Designing a minibinder against a DUF2845 domain-containing protein

The target is a DUF2845 domain-containing protein: MKTHGLILIGMLLSTSVFADNSLRCGGSIISVGDTKAELLMKCGTAVSVVESKSSLVENTNGSVSMVTDSETLMVDMGKNKIMMLVTIRDGVIKEIENGPRND

The starting binder is: QNYKTASVRMEITLKRPSGEIIIFRFEVTAERDGDKITYRVRQLGSNVSFELVPEGPNVLLKYDGKWYRVPLPPELTEAVLQ

Modelled complex:
Amino acid sequence: MKTHGLILIGMLLSTSVFADNSLRCGGSIISVGDTKAELLMKCGTAVSVVESKSSLVENTNGSVSMVTDSETLMVDMGKNKIMMLVTIRDGVIKEIENGPRND
Amino acid sequence: QNYKTASVRMEITLKRPSGEIIIFRFEVTAERDGDKITYRVRQLGSNVSFELVPEGPNVLLKYDGKWYRVPLPPELTEAVLQ
């Protein structure tokens, strides 16, 4: 994995995996169709990235395009509540699913 | 001291002009200690693992018990710095 290895390393390093402080997202309403920015404004430090799917498209001229296909965020809804898994595509919430219980 | 760890599962699909598609699946654990971030990467479905430590225009790679200083190509350097 010569040249592609360096590109993969770059993508791995470009992903922000850290959430801020441990404050939880309580009382805020999050809906499909909201933007990722709105989610982060409402839930800030209660949001963690848990899965990222990306594509590297190598064109015939040798250039490489990088696209983030989706991100799955886990939103901590508070102690003893089901966490929510939020799928983001194109900067917009497309799915909201139940995650594990926060206990 | 500002110390944190976090884990994420990453899937990277490489699409080549030939039509070949290669899928890489990684479990990445990041450990931040102040301004230093260490990425510990394990490729799922194999025994491949390595560590990455960003260092300005370079990244330090630990593989098979040895450290390498790897310069990033300009196009990758911009992606990493953004």

All structures and outcomes described here are computed predictions, and none has been verified by measurement.

Step 1. Is the binder variant A6->F/R32->D an improvement over the starting design?

Prediction: No, it is on par. Binder A6 rests against target V17 and F18, while the larger F6 keeps only F18. Binder R32 also touches target F18, and the shorter D32 does not. These lost contacts appear dispensable, and the starting design remains the current lead.

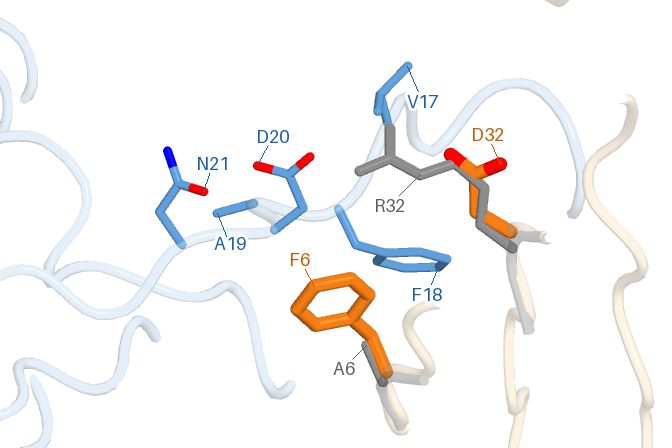
A6->F/R32->D beside target V17 and F18, with old side chains gray, new ones orange and target residues blue. Each close-up shows one of several predicted models, with close polar atoms joined by dashes; some don't hold up in repeat predictions, and the text doesn't count them.

Step 2. Following E11->A, how does the binder compare with the current lead?

Prediction: It binds worse. E11, in the binder's first strand, pairs its backbone with target S52 and S54 and lies against target K53. The alanine variant cannot be placed reliably. Since alanine can form the same backbone bonds, the long acidic side chain probably matters.

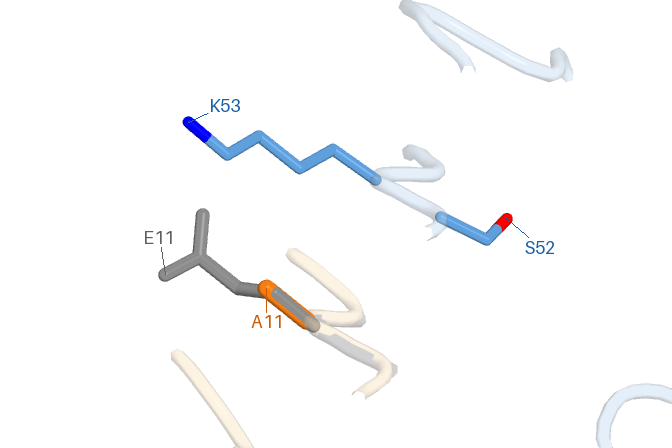
E11->A beside target S52 and K53.

Step 3. Would the M10->T variant bind less well than the current lead?

Prediction: No, about as well. Binder M10 lies against target L12 and T15, whereas the shorter threonine only grazes the target. The binder shifts and loses contact with target H4 and L8, suggesting that this stretch contributes little. The replacement is not kept.

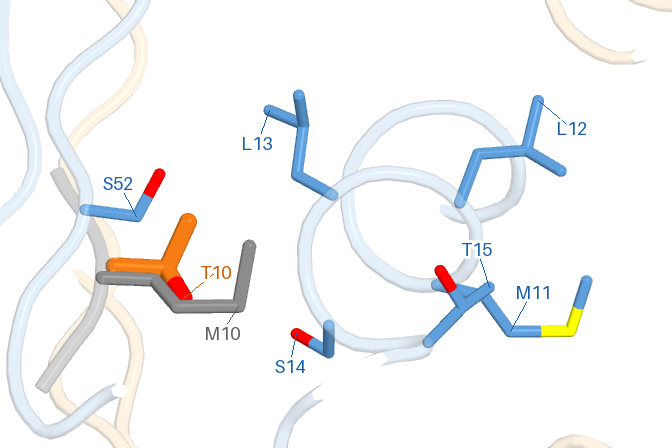
M10->T near target L12, L13, S14, T15 and S52.

Step 4. Which binds more tightly, Y3->H/V8->F/P17->A or the current lead?

Prediction: The variant, which becomes the current lead. In the loop after the binder's first strand, P17 rests on target E58, N59 and T60. Alanine, which has the backbone NH that proline lacks, adds hydrogen bonds to target E58 and may extend the strand pairing. Binder F8 trades valine's contacts with target V49 and E51 for T15, and position 3 has no lasting contact either way. No single replacement can take the credit.

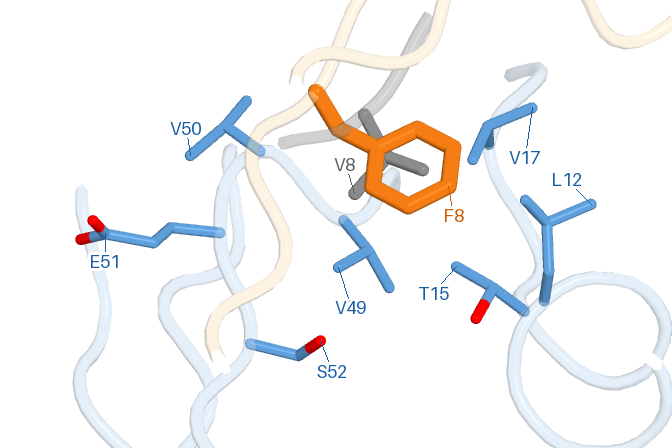
V8->F among target T15, V17, V49, V50 and E51.

Step 5. Say the binder carries R16->N/E31->D/A79->Q. Gain, loss, or no real change in binding?

Prediction: A large loss. Binder R16 forms a salt bridge with target E58, while binder E31 and A79 only brush the target. The variant has no dependable placement. Losing the charge pair is a plausible cause, although the replacements are not separated.

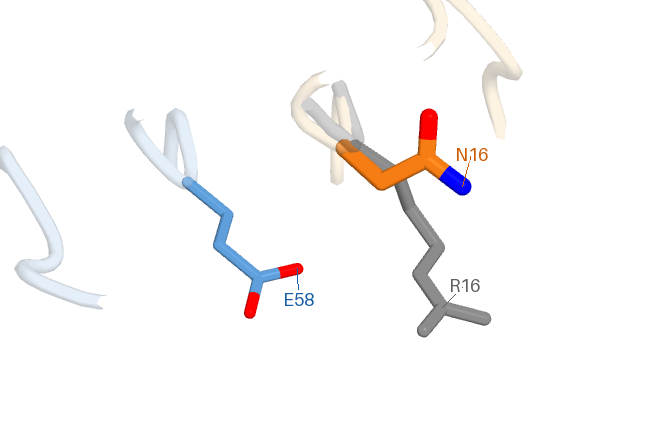
R16->N beside target E58.

Step 6. Does R9->Y/F26->I/P54->W help, hurt, or leave binding unchanged?

Prediction: It hurts greatly. Binder R9 pairs its backbone with target V50 and S52 and forms a salt bridge with E51, which tyrosine cannot do. Binder F26 and P54 touch target L8 and L13, respectively. No convincing complex emerges, and any of the replacements could contribute.

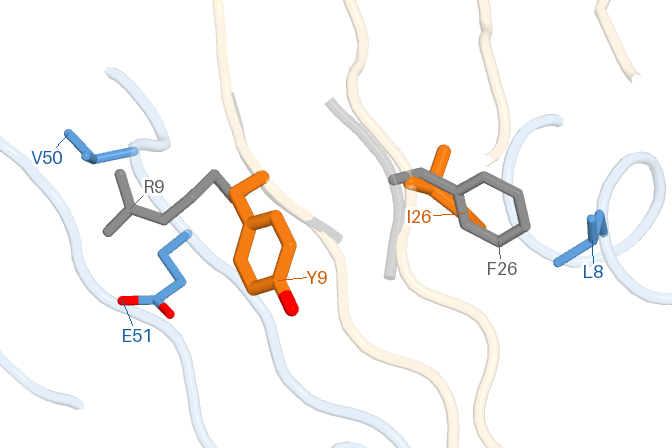
R9->Y/F26->I near target L8, V50 and E51.

Step 7. Is A30->I an improvement over the current lead?

Prediction: No, it is a setback. A30, in the binder's second strand, touches target F18. Isoleucine also reaches target V17, but binder A6 loses that residue and binder M10 loses target M11. The branched side chain may displace its neighbors.

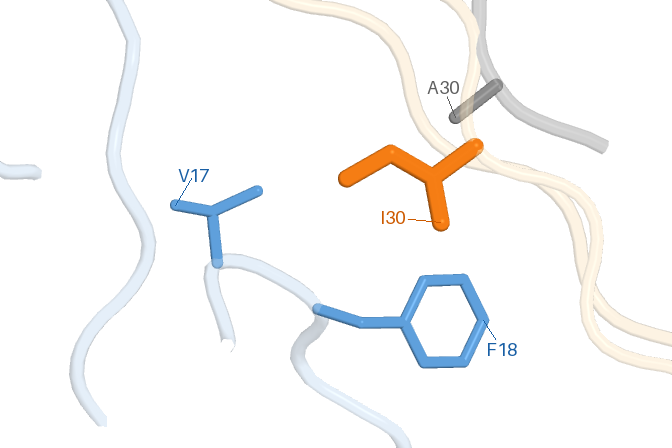
A30->I beside target V17 and F18.

Step 8. Following L14->G/I37->F, how does the binder compare with the current lead?

Prediction: It binds worse. Binder L14 sits against target H4 and L56, while glycine scarcely reaches L56. Binder position 37 keeps target F18. The salt bridge from binder R16 to target E58 disappears, though one forms from binder R32 to target D20. Glycine may loosen the first strand as well as removing hydrophobic contact.

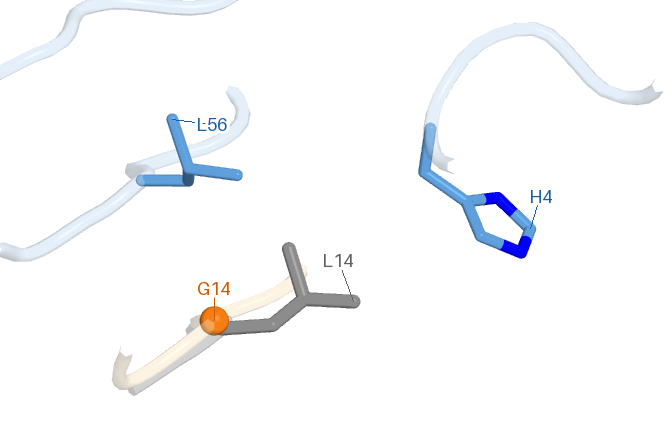
L14->G near target H4 and L56.

Step 9. Would F26->W bind less well than the current lead?

Prediction: No, about as well. The larger ring, on the binder's second strand, keeps target L8 and adds L12. Binder F24 regains target L8, while binder P54 loses target L13. Rearranging this hydrophobic patch brings no evident benefit, so F26 stays.

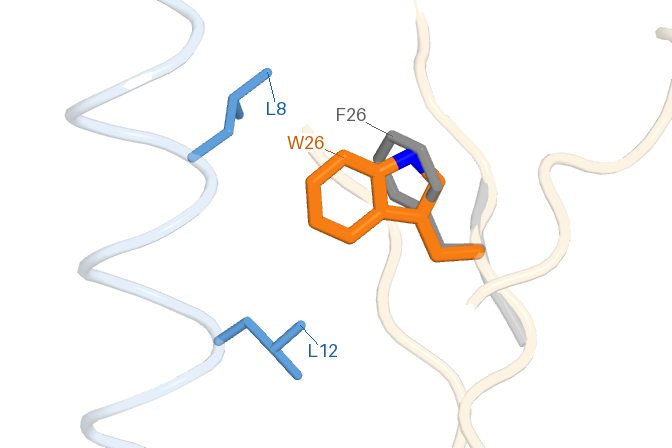
F26->W beside target L8 and L12.

Step 10. Which binds more tightly, A17->V/E31->F/I37->F or the current lead?

Prediction: Neither, as they look equivalent. Binder V17 loses alanine's backbone pairing with target E58 but keeps another hydrogen bond to it and adds contact with target N59. Neither new phenylalanine holds on to target F18, which the old residues reach. The current lead stands.

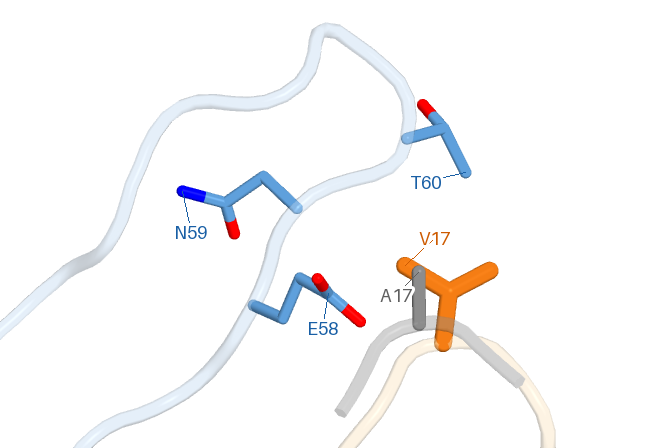
A17->V beside target E58, N59 and T60.

Step 11. Say the binder carries I12->H. Gain, loss, or no real change?

Prediction: A large loss. I12, midway along the binder's first strand, nestles against target L8, M11 and L56. With histidine, the binding mode becomes uncertain. A polar ring probably suits these hydrophobic neighbors poorly.

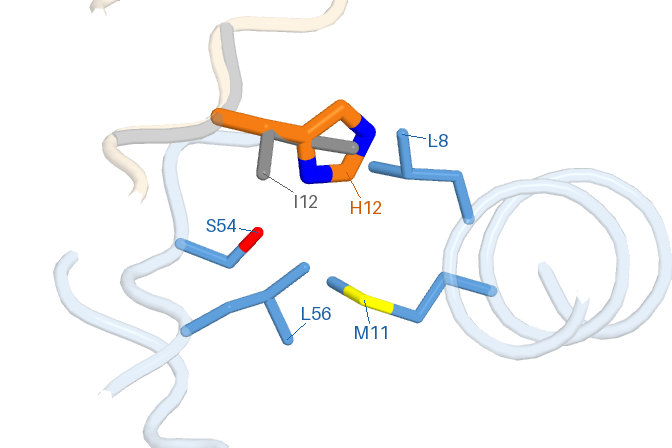
I12->H among target L8, M11, S54 and L56.

Step 12. How does I12->M/A17->Y rate: helpful, harmful, or neutral?

Prediction: Very harmful. Neither the hydrophobic contacts of binder I12 nor the bonds from binder A17 to target E58 can be traced, because the variant finds no trustworthy position. Methionine is hydrophobic too, so isoleucine's strand-favoring branched shape may matter, but the bulky tyrosine could equally be responsible.

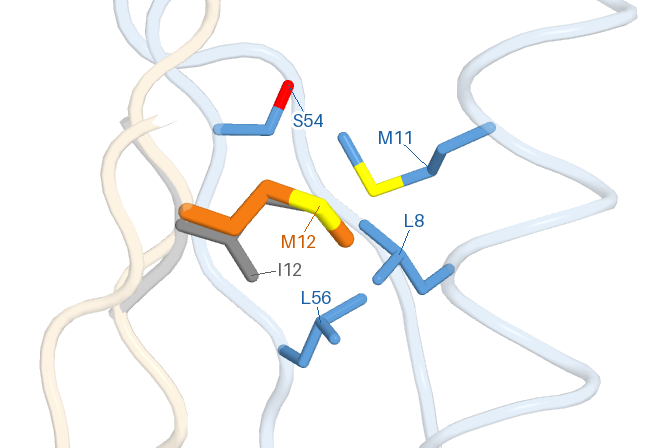
I12->M among target L8, M11, S54 and L56.

Step 13. Is R9->E an improvement over the current lead?

Prediction: No, it falls behind. The salt bridge from binder R9 to target E51 is no longer possible, and the variant's placement is unsure. Repulsion between the two glutamates is a likely reason.

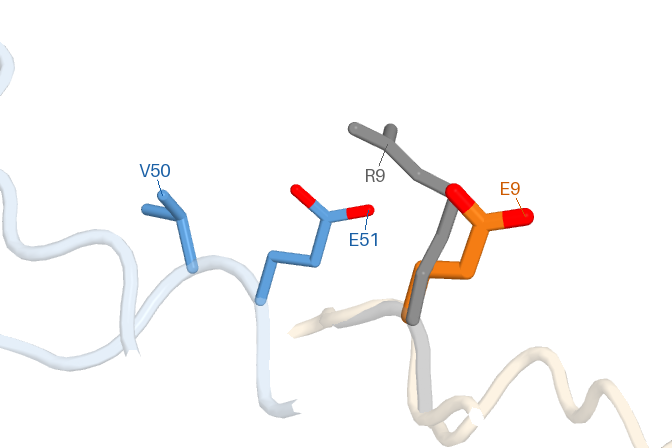
R9->E beside target V50 and E51.

Step 14. Following G45->R/A79->S, how does the binder compare with the current lead?

Prediction: It binds far better and becomes the current lead. Binder loop position 45 has no stable contact before or after, and helix position 79 loses a faint touch on target S14, so direct contacts do not explain the gain. The binder shifts, and its K4 and A6 leave target F18. Its F8 reaches target V49, and in its sixth strand K66 gains a salt bridge and Y68 a hydrogen bond to target E58. This new seating may be the benefit, though which replacement causes it is unknown.

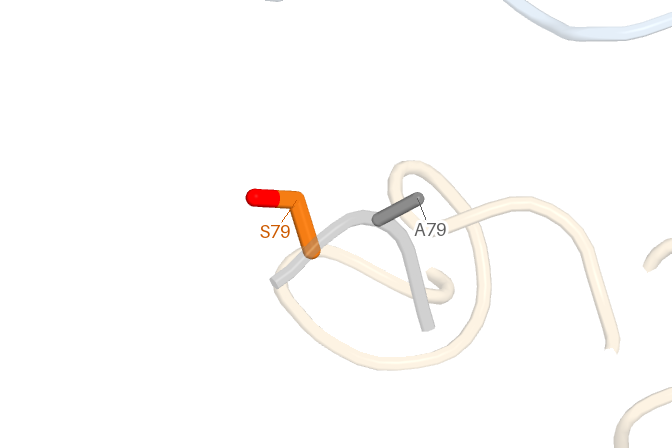
A79->S with the old binder laid onto the new pose and no target residue near enough to draw.

Step 15. Would F8->R/K66->R/Y68->F bind less well than the current lead?

Prediction: Yes, less well. Binder R8 keeps target V49 and V50, binder R66 keeps the salt bridge to target E58, and both add hydrogen bonds to the target backbone. Binder F68 still lies on target L56 and V64 but lacks the hydroxyl that bonds to E58. That loss, or a charge beside the target valines, may outweigh the additions.

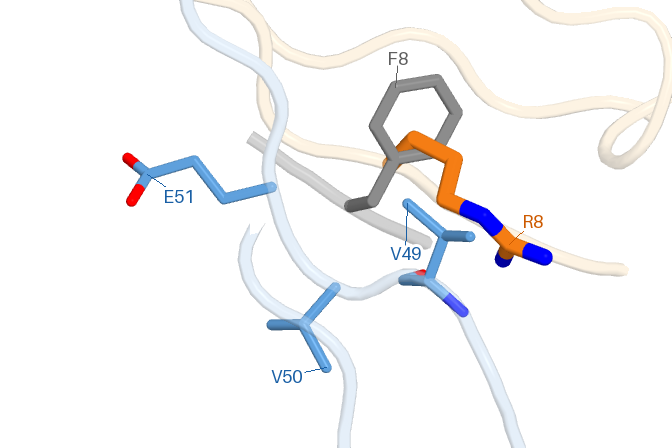
F8->R beside target V49, V50 and E51.

Step 16. Which binds more tightly, E11->R/I12->R/K66->Y or the current lead?

Prediction: The current lead, by a wide margin. The variant yields no credible complex. It reverses the charge beside target K53, puts a charge in place of the hydrophobic partner of target L56, and removes the salt bridge to target E58. Each could be costly.

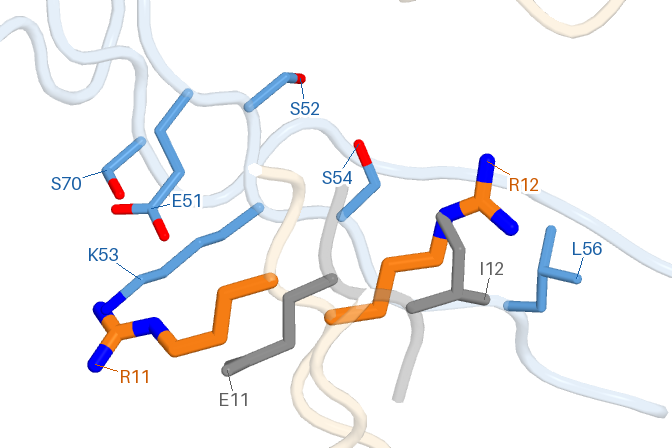
E11->R/I12->R laid onto the earlier design's pose, near target K53, S54 and L56.

Step 17. Say the binder carries F8->R alone. Gain, loss, or no real change?

Prediction: A loss. Binder F8 covers target V49 and V50, whereas arginine touches V49 and E51 without forming a salt bridge. The site seems to prefer a nonpolar side chain, and this replacement may account for the result of step 15.

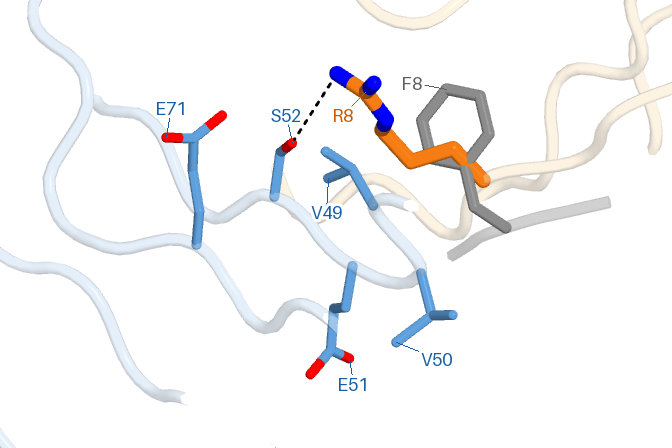
F8->R near target V49, V50, E51 and E71.

Step 18. Does F8->V help, hurt, or leave binding unchanged?

Prediction: It helps, and it is kept. Binder V8 retains phenylalanine's contacts with target V49 and V50 and adds E51. A compact, branched residue probably fits the paired strands better. This restores the starting residue, suggesting that step 4 may owe its gain to the other replacements, although the binder has since shifted.

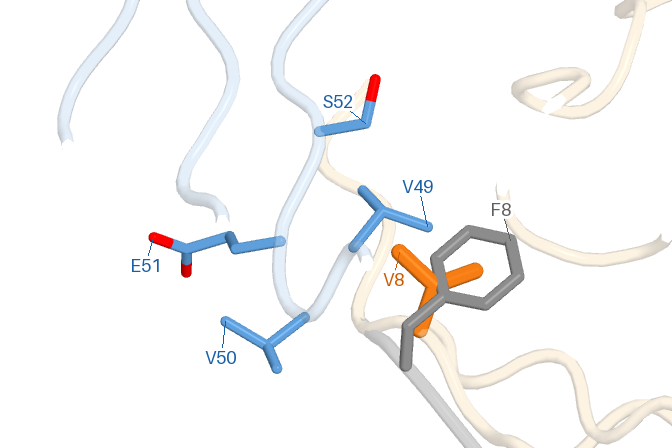
F8->V beside target V49, V50, E51 and S52.

The best design overall carries Y3->H/P17->A/G45->R/A79->S and is predicted to bind far better than the start, with a confidently modelled interface: QNHKTASVRMEITLKRASGEIIIFRFEVTAERDGDKITYRVRQLRSNVSFELVPEGPNVLLKYDGKWYRVPLPPELTESVLQ

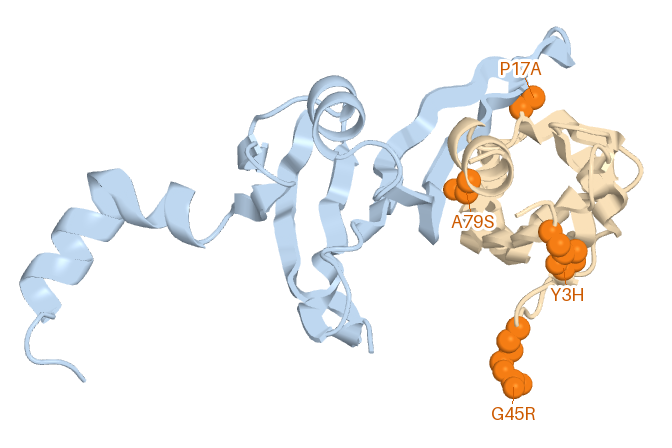
The final complex, with the target pale blue, the binder pale orange and side chains that differ from the start as orange spheres.

The predictions favor a binder strand that pairs with the target from V50 to E58, using the backbone of binder positions 9, 11, 13 and 15. Along that strand they favor valine at 8 against target V49 and V50, a positive residue at 9 for target E51, an acidic one at 11 beside target K53, and hydrophobic I12 and L14 against target L56. Target E58 is held by the backbone of binder A17, the charge of binder K66 and the hydroxyl of binder Y68, whose ring also covers target L56 and V64.

They disfavor arginine at binder position 8, an acid at 9, a shortened side chain at 11 and a polar one at 12, and probably glycine at 14. Added bulk facing the target's hydrophobic stretch from L8 to F18 brings no predicted gain, and the best design's interface does without that stretch.